Q: The target is a DUF4219 domain-containing protein from Pentapetalae: MASNGLSLNTPQTFTGENYQIWSVKMKSYLEAYDLWEFVMEDRLIQPLPANPTLAQIKAHSDEKTKKYKVKTIIQNSVSDSIFSKIIACETAKKAWETLKQEYQGSEQGRQNQILNLKRDFESLRMQDDETIAKYSDRISLIVNKIRLLGEDFKDDKIVEKILVTISE

The starting design is an 80-residue minibinder: SEAKRRRVEKKLGLLAFLFMFISEMIATYHRRKAEREASGEETEEVEAEAAEDEADFRFALRLLARARRMLARVEEEARQ

How does it sit?

A: Its first helix lays Leu14, Phe17, Leu18 and Phe21 against a largely hydrophobic target surface that includes Ile132, Val159, Ile162, Leu163 and Ile166. Its second helix adds Phe59, Leu63 and Met70. Every structure and binding outcome here is a computational prediction, not a measurement. Residues numbered above 80 are the target's; the others named are the binder's.

Q: Phe17 rests against the target's Ser136 and Ile162. Would you expect Phe17 to Ile to loosen the binder's hold?

A: No, the predicted hold is about the same. Isoleucine only grazes Ile132 and Ile162, suggesting the ring is dispensable. The start remains the running best.

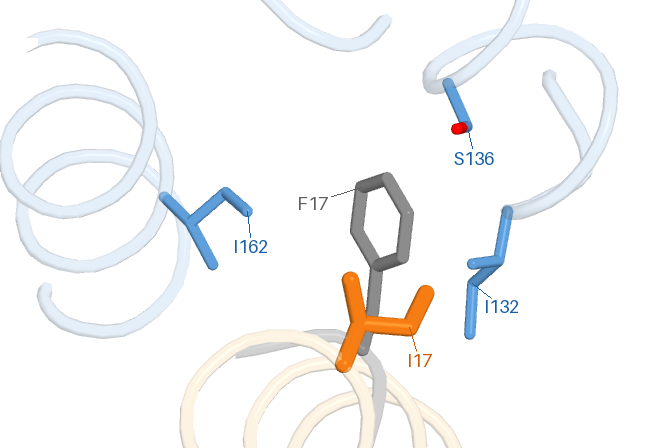
Phe17 to Ile, with the old side chain gray, the new one orange, and target Ile132, Ser136 and Ile162 blue. Dashes in these pictures mark polar contacts in a single prediction; the text counts only contacts that most of the models share.

Q: Leu18 touches Val159, Ile162 and Leu163. Is Leu18 to Phe likely to gain or lose affinity?

A: Likely to lose it. No reliable pose emerges, so crowding by the larger ring is only a guess.

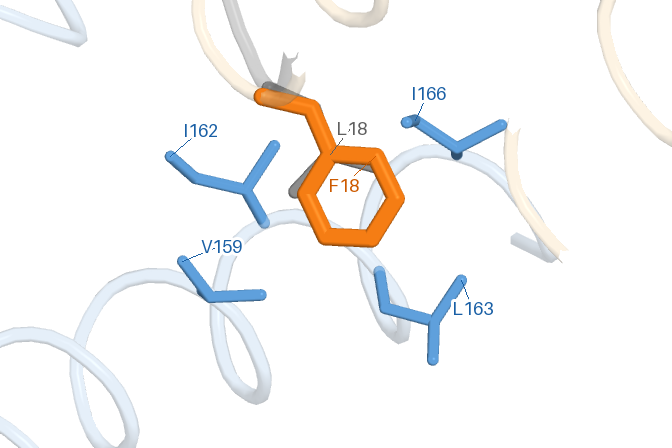
Leu18 to Phe, with target Val159, Ile162, Leu163 and Ile166.

Q: Met70 lies against Leu163 and Ile166. Is Met70 to Ala likely to hurt the interaction?

A: No, it probably stays the same. Alanine just brushes Ile166, so methionine's contacts seem to add little.

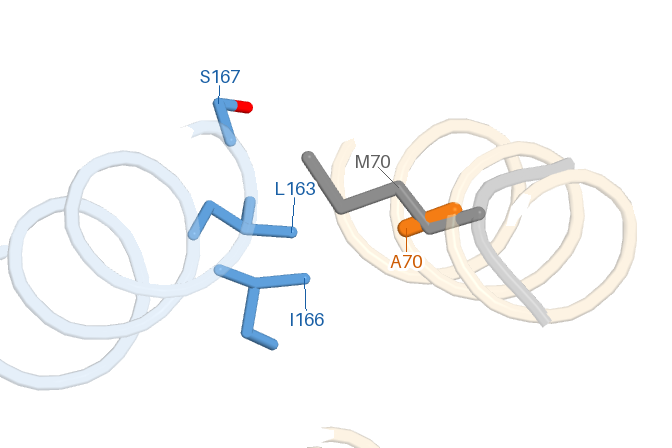
Met70 to Ala, with target Leu163, Ile166 and Ser167.

Q: Back at Leu18, against Val159, Ile162 and Leu163, can Leu18 to Val be regarded as beneficial?

A: Yes, it is predicted to help, and this variant becomes the running best. Valine keeps Ile162 and Leu163 but leaves Val159. A shorter side chain may let the helix settle more comfortably.

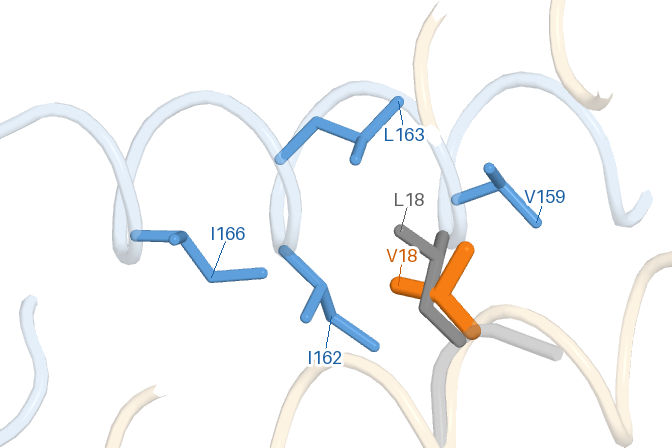
Leu18 to Val, with target Val159, Ile162, Leu163 and Ile166.

Q: In the first helix, Lys10 touches Met126 and hydrogen-bonds to the backbone of Asp128. Would Lys10 to Arg loosen the hold?

A: No, the modelled hold is unchanged. Arginine keeps both contacts and adds a hydrogen bond to the backbone of Glu130, which may merely replace one to water.

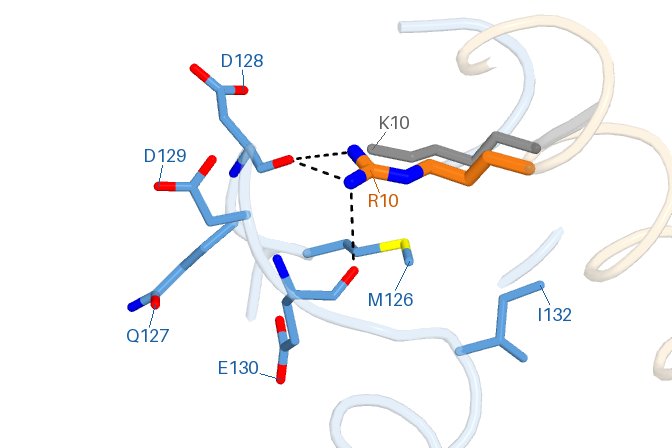
Lys10 to Arg, with target Met126, Asp128, Glu130 and their neighbors.

Q: The binder's Glu52, in the second helix, forms a salt bridge with Lys154. Assess whether Glu52 to Asp gains or loses affinity.

A: Likely neither. The shorter aspartate has no lasting target contact, so this bridge appears to matter little.

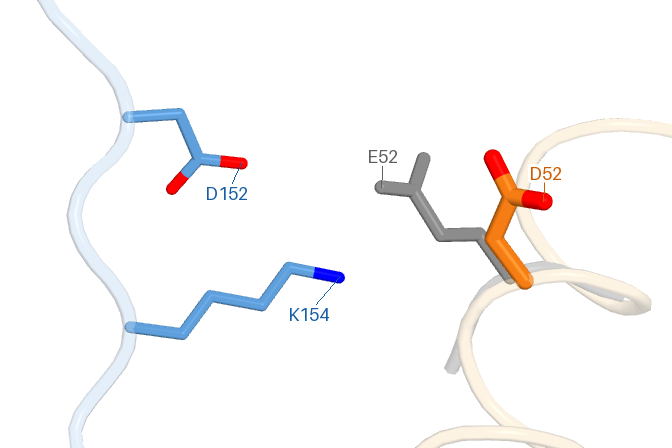
Glu52 to Asp, with target Asp152 and Lys154.

Q: Val18 now meets Ile162 and Leu163. Is Val18 to Ser likely to hurt?

A: No, the interaction probably holds, though Val18 stays. Serine touches only Ile162, and Lys10 loses its hydrogen bond to Asp128. Given leucine and phenylalanine too, small size seems more important here than hydrophobicity.

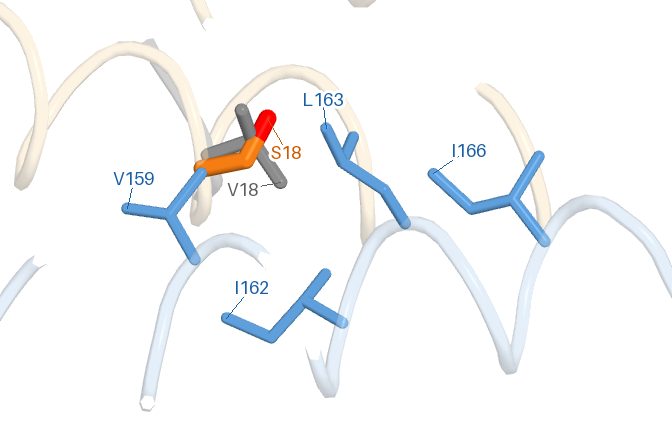
Val18 to Ser, with target Val159, Ile162, Leu163 and Ile166.

Q: Leu63 leans on Asp156 and Val159. Can Leu63 to Val be considered beneficial?

A: No, it is predicted to be inconsequential. Valine touches Val159 and Leu163, while the binder's Asp56 nears the like-charged Asp156, Ile22 leaves Val159, and Lys10 loses its bond to Asp128. These shifts don't explain the even result.

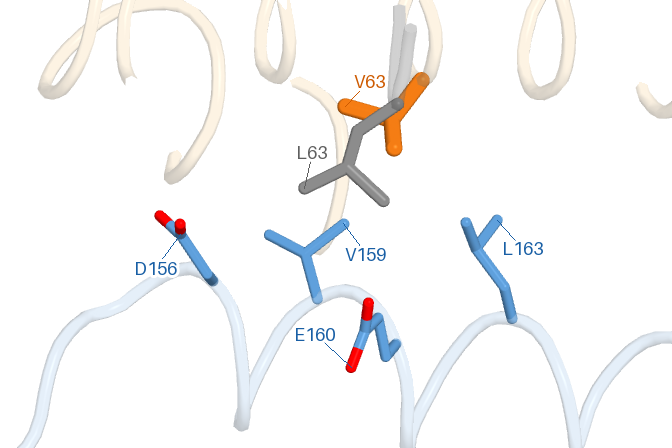
Leu63 to Val, with target Asp156, Val159, Glu160 and Leu163.

Q: Arg66, in the second helix, rests on Leu163. Would you expect Arg66 to Leu to loosen the hold?

A: Yes, the computed hold loosens. Leucine still touches Leu163, so the contacts offer no clear reason.

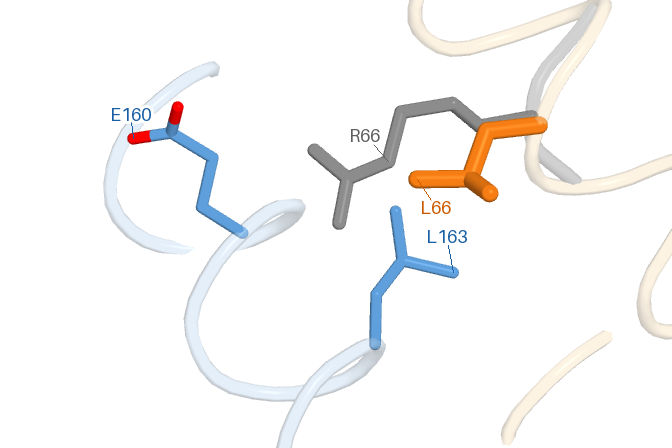
Arg66 to Leu, with target Glu160 and Leu163.

Q: Met25, in the first helix, lies across Asp155 and Asp156. Is Met25 to Tyr likely to gain or lose affinity?

A: Likely to lose it. Tyrosine retains only Asp156, perhaps because a rigid ring follows this surface less well than flexible methionine.

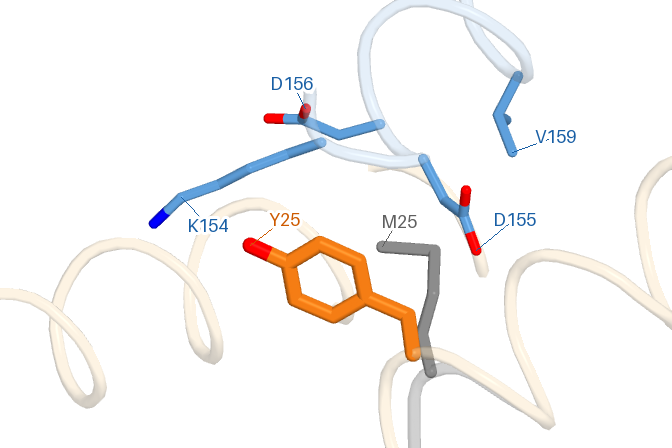
Met25 to Tyr, with target Lys154, Asp155, Asp156 and Val159.

Q: Its neighbor Glu24 makes no consistent target contact. Is Glu24 to Arg likely to hurt the interaction?

A: No, it is predicted to help, and it joins Val18 in the running best. Arginine forms a salt bridge with Asp155, which apparently outweighs sitting near the target's positive Arg147.

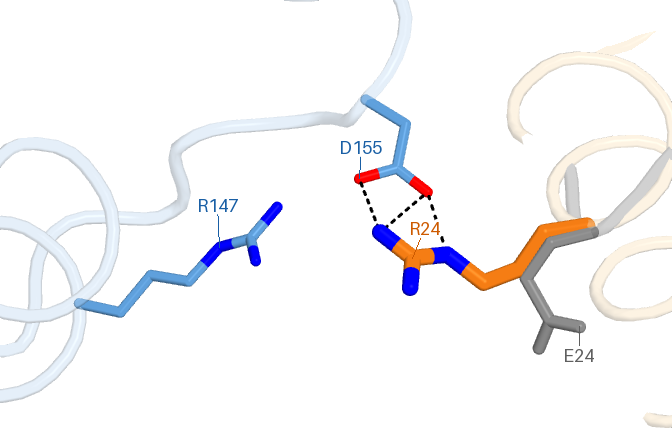
Glu24 to Arg, with the old binder laid onto the new pose beside target Arg147 and Asp155.

Q: With Arg24 in place, Arg66 still touches Leu163. Can Arg66 to Leu be regarded as beneficial in this round?

A: No, it is computed to make little difference, so Arg66 stays. Leucine again keeps the Leu163 contact. Its earlier cost seems to depend on the rest of the design.

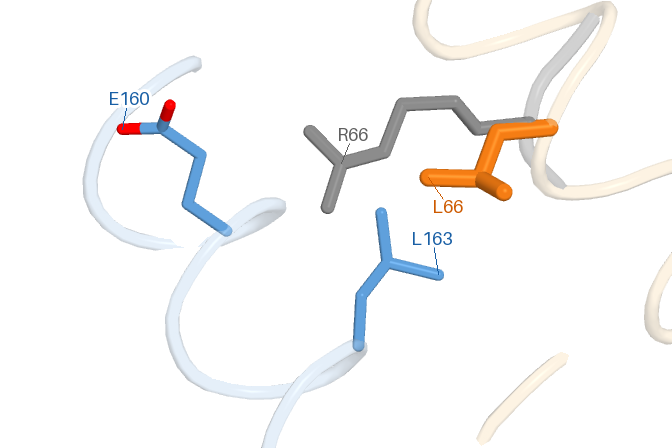
Arg66 to Leu, with target Glu160 and Leu163.

Q: Met70 still meets Leu163 and Ile166. Would Met70 to Tyr loosen the hold?

A: Yes, it is expected to loosen. Tyrosine keeps Leu163 but trades Ile166 for Ser167. Since alanine is tolerated, awkward bulk is a likelier cause than lost methionine contacts.

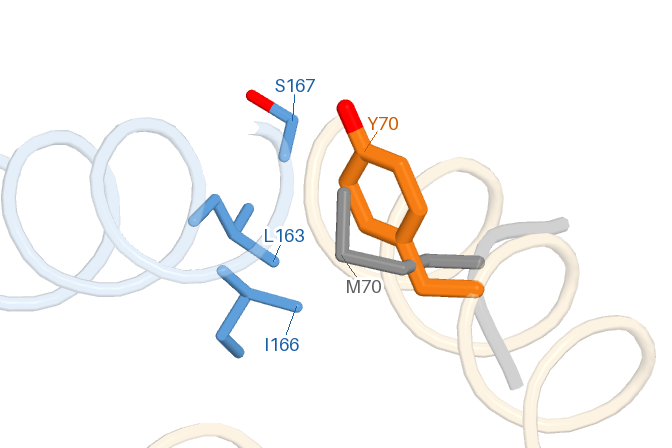
Met70 to Tyr, with target Leu163, Ile166 and Ser167.

Q: Arg24 pairs with Asp155, close to Arg147. Assess whether Arg24 to Leu gains or loses affinity.

A: It is likely to lose a great deal. Leucine finds no stable contact, and Phe21 comes away from Ile162. Losing the salt bridge is the probable cause.

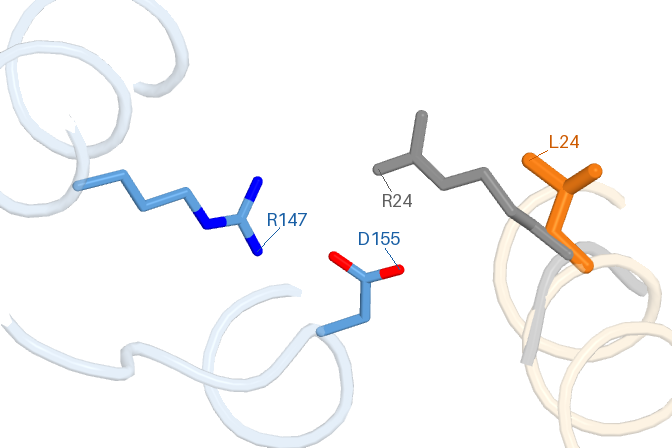
Arg24 to Leu, with target Arg147 and Asp155.

Q: Starting again from arginine paired with Asp155, is Arg24 to Tyr likely to hurt?

A: Yes, the predicted loss is large. Tyrosine makes no lasting contact either, suggesting that length and a polar tip cannot replace positive charge.

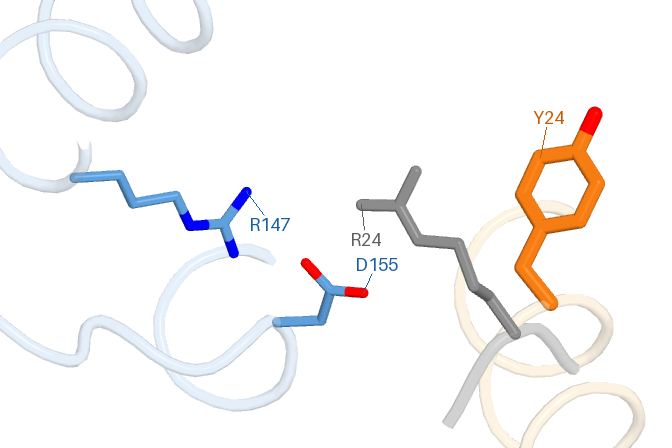
Arg24 to Tyr, with target Arg147 and Asp155.

Q: In the running best, Phe17 touches Ile132 and Ser136. Can Phe17 to Ile be regarded as beneficial here?

A: Yes, it is predicted to be beneficial, and it is kept. Isoleucine settles against Ile162, while Phe21 loses that contact. The same change is neutral in the first round, so Val18, Arg24 or both may position the helix to suit it.

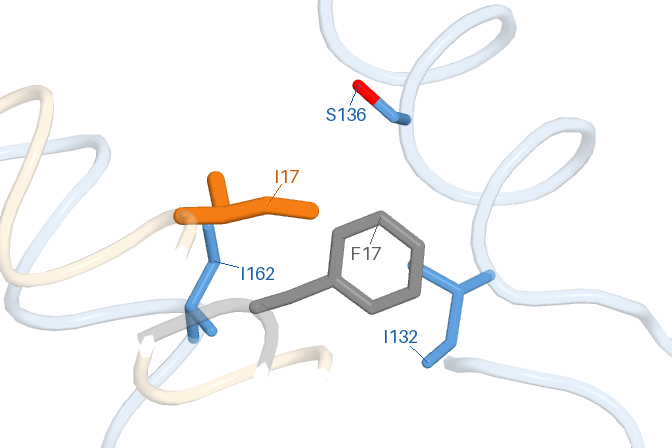
Phe17 to Ile, with target Ile132, Ser136 and Ile162.

Q: Which design is best overall?

A: The one combining Phe17 to Ile, Leu18 to Val and Glu24 to Arg. It is predicted to bind far better than the start, with a confidently modelled interface: SEAKRRRVEKKLGLLAIVFMFISRMIATYHRRKAEREASGEETEEVEAEAAEDEADFRFALRLLARARRMLARVEEEARQ

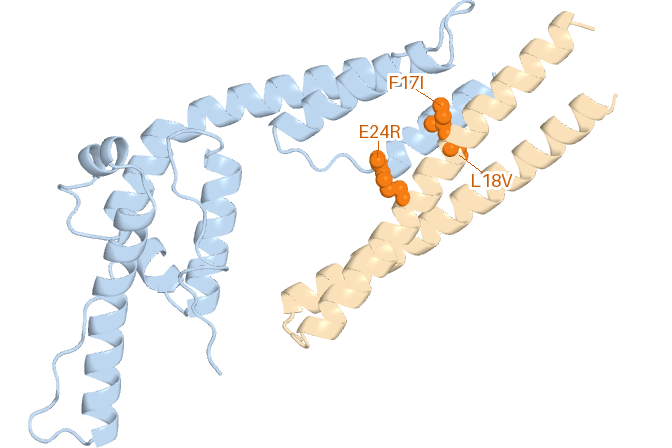
The final complex, with the target pale blue, the binder pale orange, and side chains that differ from the start as orange spheres.

Q: What does this target want from a binder?

A: The predictions favor a hydrophobic face over Val159, Ile162, Leu163 and Ile166, with arginine at binder position 24 pairing with Asp155. They favor a small side chain at 18 and, alongside Val18 and Arg24, isoleucine at 17. Leu14, Leu15, Phe21, Ile22 and Phe59 also line the modelled interface, and Asp56 pairs with Lys154, but their preferences are untested.

Positions 10, 52 and 63 tolerate the conservative changes tried, and 70 tolerates alanine. Arginine is the safer choice at 66, as is methionine at 25. The predictions disfavor phenylalanine at 18, tyrosine at 25 or 70 and, above all, giving up the positive charge at 24.